Client: The target is the bacillithiol system redox-active protein YtxJ from Bacilli: MTELKELQSKEELKQAWERSMEKPVLFFKHSTTCPISAGAFKEYQAFFESAGDNVGIYVIKVLESRSISNQITEETGVKHESPQIFLIRNKEVLWHTSHSHITKDTINEALQQRV

The starting minibinder is: SELMEFFSPKVDAIVPGMPLEAAKLTERVFHRHAEEGERRGLSRREIDRLARRELRRRLPESARRYLDQ

Modelled complex:
């Protein structure tokens, strides 16, 4: 039911930013060759498997889609990290965290407290 | 592991400019040396040095400049 969308183009990224005007969205920067990122991604999956359609669920592969990853850094003004997750609403970054701080619980807490 | 988490930001600083396959190799080499170094009791500095030395051997010349960041 919840659908994860991989952002691979600037147009898709633009549409994801626009989607944040309708509901909160999550951008997850993922490295497919990084064990830390793999662990964080399992936490992200655990979160979004039950999220329904209340939150937009996005992933960016930081090495394969580097220009998109770089553009997120430019648009948010937040130093690049991998793994890294952003909570966005109304085209504003409400919360971000990285590495082992990305858990199902911290994502739920951010949504509850900031949205 | 603690060492993998320590090296993750260092790798994040190096790989963004590299061609894709060089970036993947860089991540794998750093993470492997961190894992092996933890088992051997190596310091962070020793792990960093070993990883960079292997990468200078294995990376194409065009990618080696990124190790200087």
């Amino acid at each position: 039911m919840t659908e994860l969308k991989e952002l691979q183009s600037k147009e898709e990224l633009k549409q994801a930013w626009e989607r944040s005007m309708e509901k909160p969205v999550l951008f997850f920067k993922h490295s497919t060759t990084c064990p830390i990122s793999a662990g964080a991604f399992k936490e992200y999956q655990a979160f979004f498997e039950s999220a329904g359609d209340n939150v937009g669920i996005y992933v960016i592969k930081v090495l394969e889609s580097r220009s998109i990853s770089n553009q997120i850094t430019e648009e948010t003004g937040v130093k690049h990290e991998s793994p890294q997750i952003f909570l966005i609403r109304n085209k504003e970054v409400l919360w971000h965290t990285s590495h082992s701080h990305i858990t199902k619980d911290t994502i739920n807490e951010a949504l509850q407290q900031r949205v | 592991s603690e060492l993998m988490e320590f090296f993750s930001p260092k790798v994040d600083a190096i790989v963004p400019g590299m061609p894709l396959e060089a970036a993947k190799l860089t991540e794998r080499v750093f993470h492997r040396h961190a894992e092996e170094g933890e088992r051997r009791g190596l310091s962070r500095r020793e792990i960093d040095r070993l990883a960079r030395r292997e990468l200078r051997r294995r990376l194409p010349e065009s990618a080696r400049r990124y190790l200087d960041q």

Where do they meet?

Consultant: The binder's first two helices lie against target loops carrying Ser31 to Cys34, Leu63, Glu64, His80 to Ser82, His99 and Ser100, along with the target's helical Pro35, Ile36 and Arg66. All structures and effects here are computed from predicted interfaces, not measured.

Client: Call the best design at each point the parent. What does mutating binder His31 to Phe do?

Consultant: His31, in helix 2, rests against target Cys34 and Pro35. The mutation is predicted to strengthen binding, so this mutant becomes the parent. Phe keeps both partners, and its nonpolar ring probably suits them better. Elsewhere, binder Ser8 gains a hydrogen bond to target His99, while binder Glu5 leaves target Ile36.

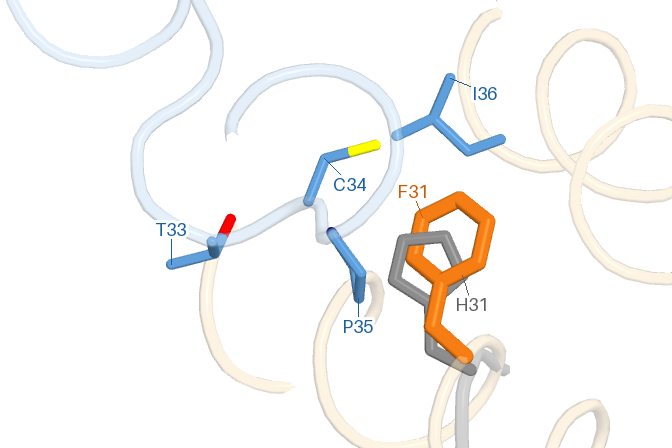
His31 to Phe, with the old side chain gray, the new one orange, and target residues including Cys34 and Pro35 blue. Dashes in these pictures mark polar contacts in a single prediction; the discussion ignores those that don't recur across predictions.

Client: And Asp12 to Ile, in helix 1?

Consultant: Asp12 touches target His80 and hydrogen bonds to the backbone of target Ser82. Predicted binding is reduced. Ile reaches both residues but cannot make that bond, which may be the cost.

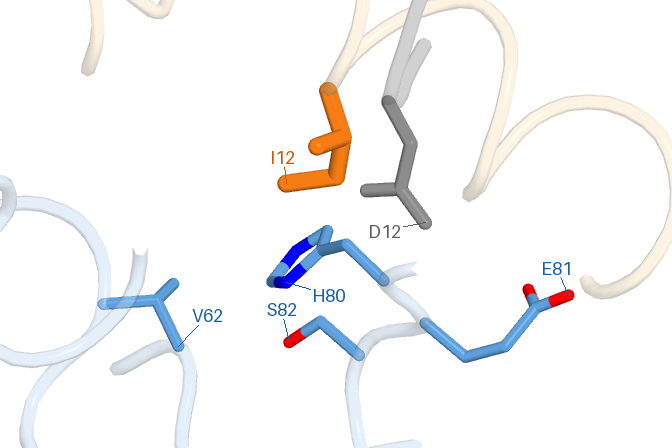
Asp12 to Ile, beside target His80 and Ser82.

Client: What about Val15 to Gln?

Consultant: Val15, late in helix 1, only grazes target Leu63 and Arg66. The mutant is expected to be a weaker binder. Gln makes equally faint contact, but binder Ser8 loses its bond to target His99, and Asp12 lets go of target His80 and Ser82, suggesting that the helix shifts.

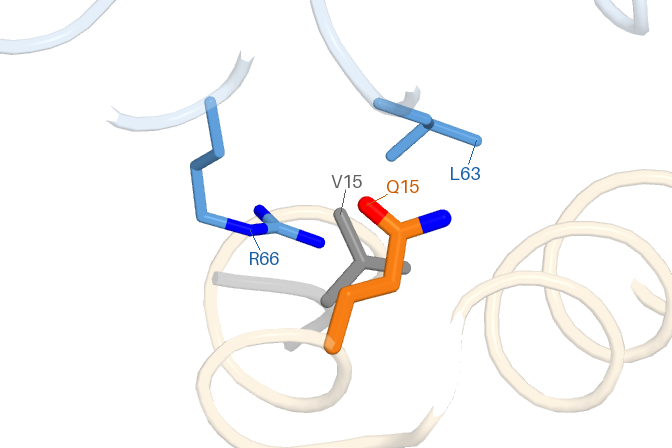
Val15 to Gln, near target Leu63 and Arg66.

Client: How does Ser8 to Asn fare?

Consultant: From helix 1, Ser8 hydrogen bonds to the target's Ser82 backbone and to His99, which it also leans on. Predicted binding is about the same, and the parent stays. Asn preserves the bonds, probably the main requirement here. It and Glu5 pick up target Ile36, while Asp12 loses contact with target His80.

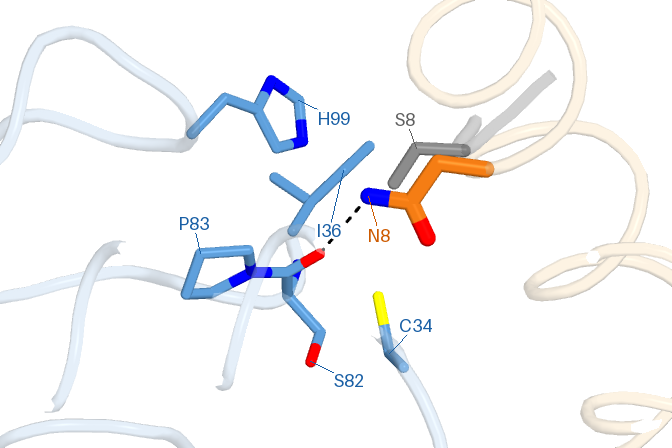
Ser8 to Asn, among target Ile36, Ser82 and His99.

Client: And Leu20 to Tyr?

Consultant: Leu20, in helix 2, nestles against target Leu63 and Glu64. This is predicted to weaken binding greatly. No reliable bound arrangement emerges, so new contacts are unknown, but the site may need a nonpolar side chain of Leu's size.

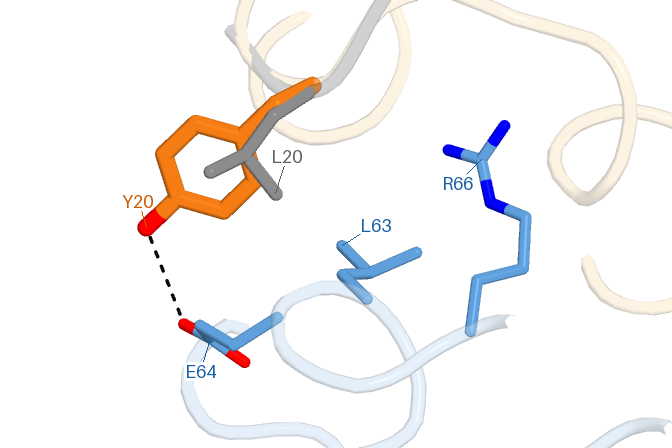
Leu20 to Tyr, by target Leu63, Glu64 and Arg66.

Client: What happens with Met4 to Ala?

Consultant: Met4, early in helix 1, covers target Pro35 and Ile36. Predicted binding hardly changes, and Met stays. Ala retains only Ile36, while binder Glu5 gains a bond to the target's Ser100 backbone. The long side chain seems dispensable.

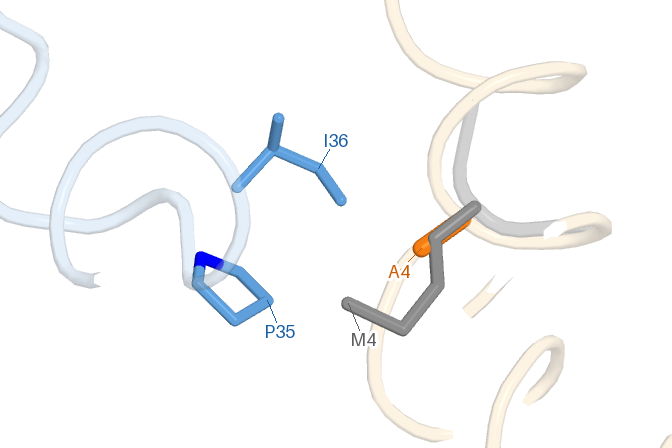
Met4 to Ala, next to target Pro35 and Ile36.

Client: And Phe31 to Val?

Consultant: The parent's ring spans target Cys34 and Pro35. Val is predicted to weaken binding. It meets only Pro35, presumably being too short to cover the patch.

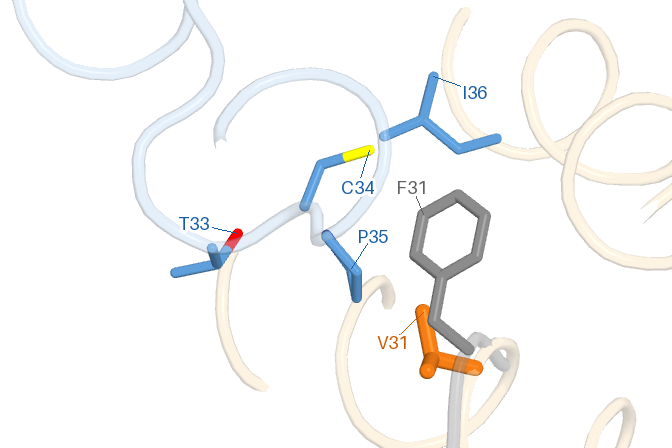
Phe31 to Val, facing target Cys34 and Pro35.

Client: What of Glu27 to Tyr together with Glu35 to Asp?

Consultant: Both are in helix 2, where Glu27 hydrogen bonds to target Ser31 and Thr33 and Glu35 has no stable partner. Predicted binding is sharply reduced, and the binder cannot be placed with confidence. A bulky ring could disrupt those bonds, though the two mutations cannot be judged separately.

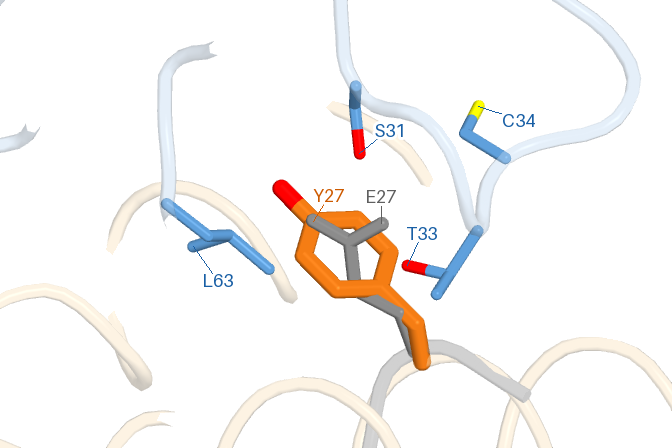
Glu27 to Tyr, near target Ser31 and Thr33.

Client: How about Pro9 to Asn?

Consultant: Pro9 lies in helix 1 without a lasting target contact. The mutant is expected to be a stronger binder and becomes the parent. Asn merely brushes target Glu81 and His99, so the benefit may come from relieving the helix of a proline. Binder Glu5 and Glu27 also settle against target His99 and Leu63 respectively, while Pro16 loses its backbone bond to target Arg66.

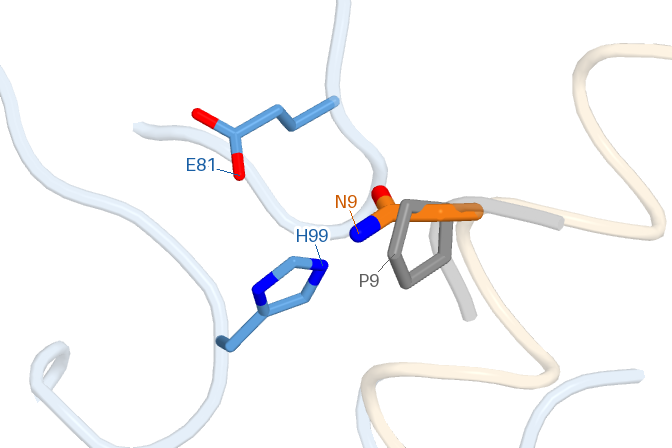
Pro9 to Asn, with target Glu81 and His99.

Client: And Leu20 to Lys with Leu59 to Met?

Consultant: Leu20 sits on target Leu63 and Glu64, whereas Leu59, in a binder loop, makes no regular contact. A much weaker binder is expected, with no dependable model of the complex. Putting a charge against Leu63 is the likelier cause, although Met59 may contribute.

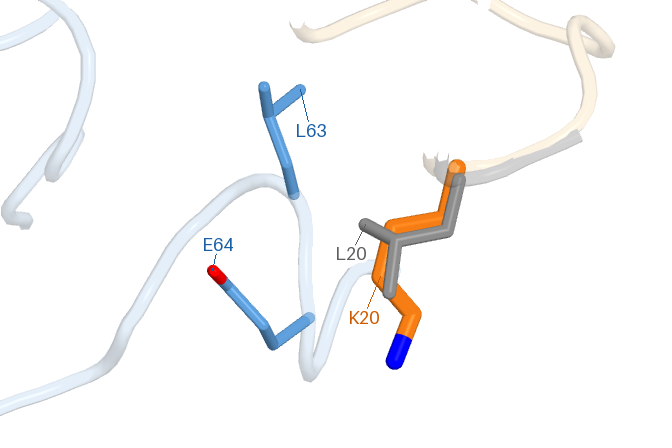
Leu20 to Lys, beside target Leu63 and Glu64.

Client: What about Leu20 to Arg with Glu35 to Lys?

Consultant: Leu20 has those same partners, and Glu35 just skims target Pro35. Predicted binding again falls steeply, leaving the binder's placement uncertain. Lys35 may share the blame, but the Leu20 mutants together suggest that a snug nonpolar fit matters more than a possible charge pair with target Glu64.

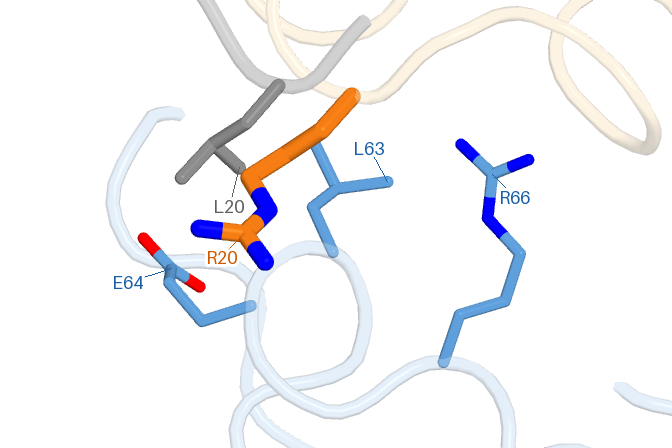
Leu20 to Arg, by target Leu63, Glu64 and Arg66.

Client: And Pro16 to Ala with Asp68 to Arg?

Consultant: Neither Pro16, ending helix 1, nor Asp68, in helix 4, consistently touches the target. Predicted binding is improved, and both mutations enter the parent. The Ala16 backbone hydrogen bonds to target Arg66, while Arg68 finds no partner. Ala may let the backbone settle more favorably, but neither mutation can be credited alone.

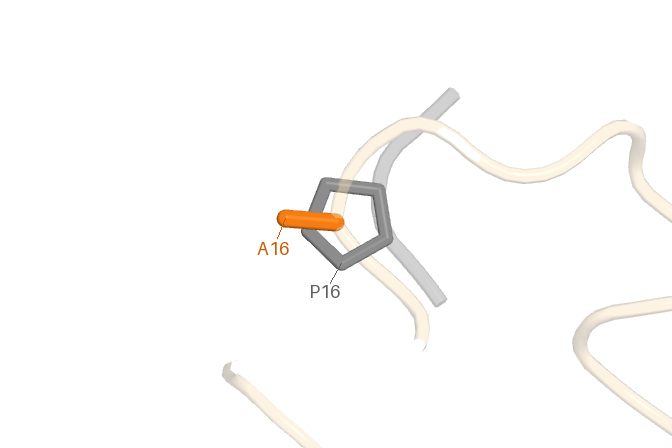
Pro16 to Ala, with no target residue near enough to be drawn.

Client: What does Ala23 to Val do?

Consultant: Ala23, in helix 2, lies against target Leu63. The mutation is predicted to weaken binding severely. No trustworthy complex results; plausibly there is room for a methyl group here and little more.

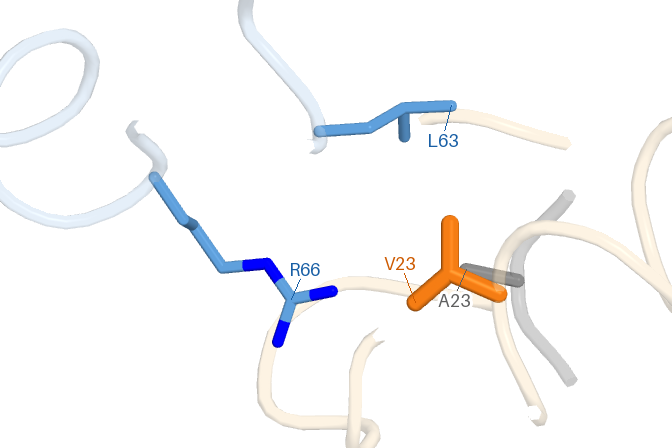
Ala23 to Val, near target Leu63 and Arg66.

Client: And Val15 to Asp with Met18 to Asp?

Consultant: Val15 and the loop residue Met18 both hydrogen bond to target Arg66 through their backbones. This mutant is expected to be a far weaker binder, and its position on the target is unresolved. Backbone bonds need no acidic side chain, and the added charges might disturb the turn or repel target Glu64.

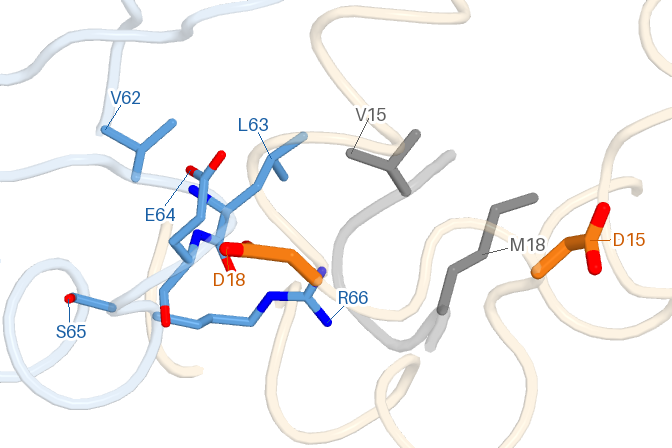
Val15 to Asp and Met18 to Asp, overlaid on the parent's pose beside target Leu63, Glu64 and Arg66.

Client: How does Glu27 to His fare?

Consultant: Glu27 bonds to target Ser31 and Thr33 and touches Leu63. Predicted binding is greatly reduced. His keeps Thr33 and Leu63 but loses Ser31, suggesting that a ring cannot reproduce the carboxylate's geometry. New hydrogen bonds from binder Asn9 to target His99, and from Asp12 to target His80 and Ser82, do not compensate.

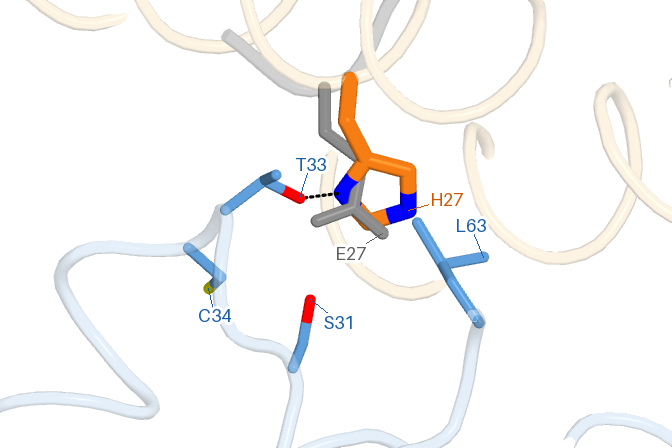
Glu27 to His, among target Ser31, Thr33 and Leu63.

Client: And Phe31 to Ile?

Consultant: Phe31 still covers target Cys34 and Pro35. A much weaker binder is expected. Like Val, Ile reaches only Pro35, so being nonpolar seems insufficient without the flat ring's reach.

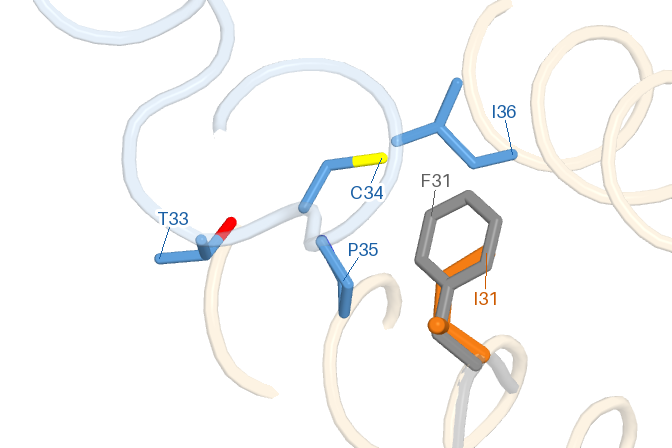
Phe31 to Ile, against target Cys34 and Pro35.

Client: What about Asp12 to Arg with Arg28 to Tyr?

Consultant: Asp12 contacts target His80, and Arg28, in helix 2, contacts target Thr33. The pair is predicted to weaken binding substantially. Arg12 keeps His80 but approaches the target's positive Lys79, while Tyr28 loses Thr33. Repulsion, lost packing or both could be responsible.

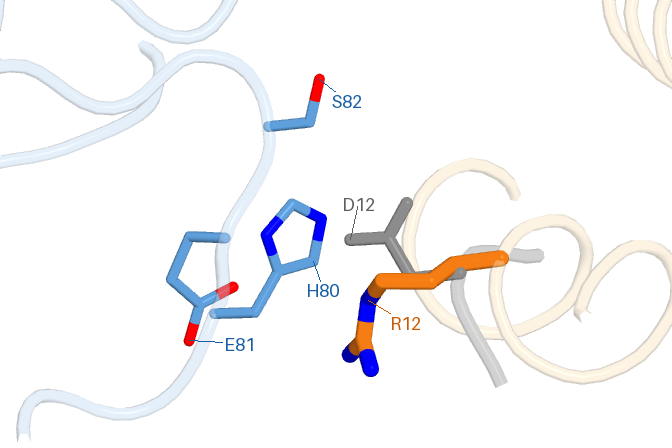
Asp12 to Arg, beside target His80, Glu81 and Ser82.

Client: And Ala16 to Tyr?

Consultant: Ala16 offers its backbone to target Arg66. Predicted binding is reduced. Tyr loses that hydrogen bond and only brushes target Arg66 and Asn70, perhaps because its bulk displaces the helix end.

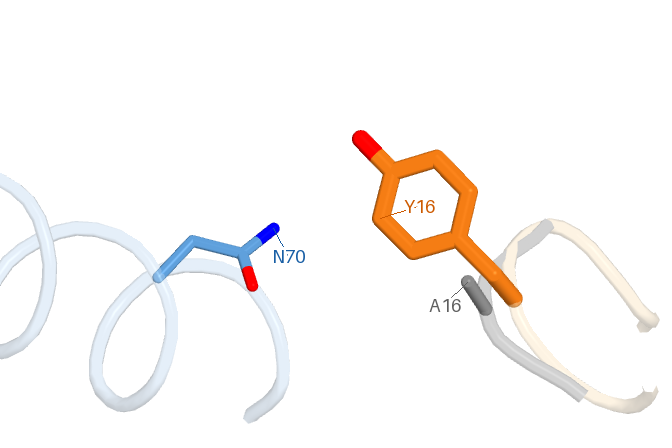
Ala16 to Tyr, near target Asn70.

Client: What happens with Glu27 to Gln?

Consultant: Glu27 holds target Ser31 and Thr33 while resting on Leu63. Gln is predicted to weaken binding. It keeps the hydrogen bonds but loses Leu63, and a neutral amide may also hold those hydroxyls less firmly than a carboxylate.

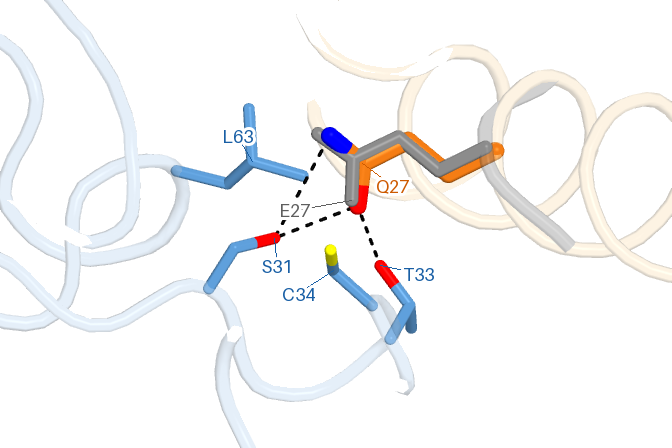
Glu27 to Gln, with target Ser31, Thr33 and Leu63.

Client: Which design comes out best?

Consultant: The one carrying Pro9 to Asn, Pro16 to Ala, His31 to Phe and Asp68 to Arg: SELMEFFSNKVDAIVAGMPLEAAKLTERVFFRHAEEGERRGLSRREIDRLARRELRRRLPESARRYLRQ

It is expected to be a far stronger binder than the start, and its interface is modelled with confidence.

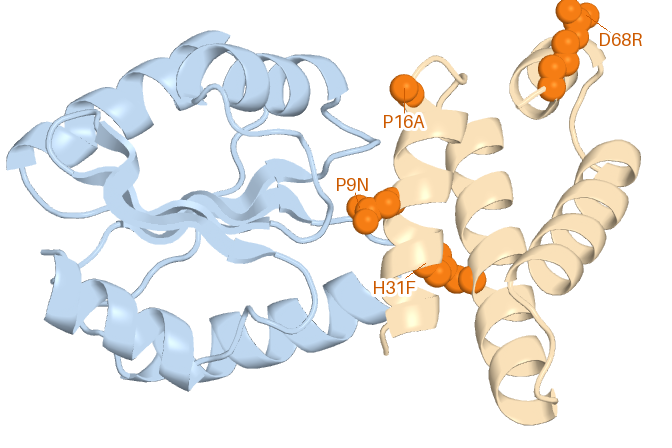
The final complex, with the target pale blue, the binder pale orange and side chains that differ from the start as orange spheres.

Client: So what does this target want from a binder?

Consultant: The predictions favor a closely fitted helix 2: Leu20 and a small Ala23 against target Leu63, a Glu27 carboxylate for target Ser31 and Thr33, and a Phe31 ring over target Cys34 and Pro35. Binder Lys24 adds a salt bridge to target Glu64, though no mutant tests it.

Along helix 1 and the following loop, they favor a small hydrogen bonding residue at 8 for target Ser82 and His99, Asn over Pro at 9, Asp12 by target His80, and backbone at 15, 16 and 18 presented to target Arg66. Binder position 4 tolerates Ala.

They disfavor aromatic or positive residues at 20, extra bulk at 16 or 23, rings or an amide at 27, Val or Ile at 31, polar replacements at 15, and Ile or probably Arg at 12.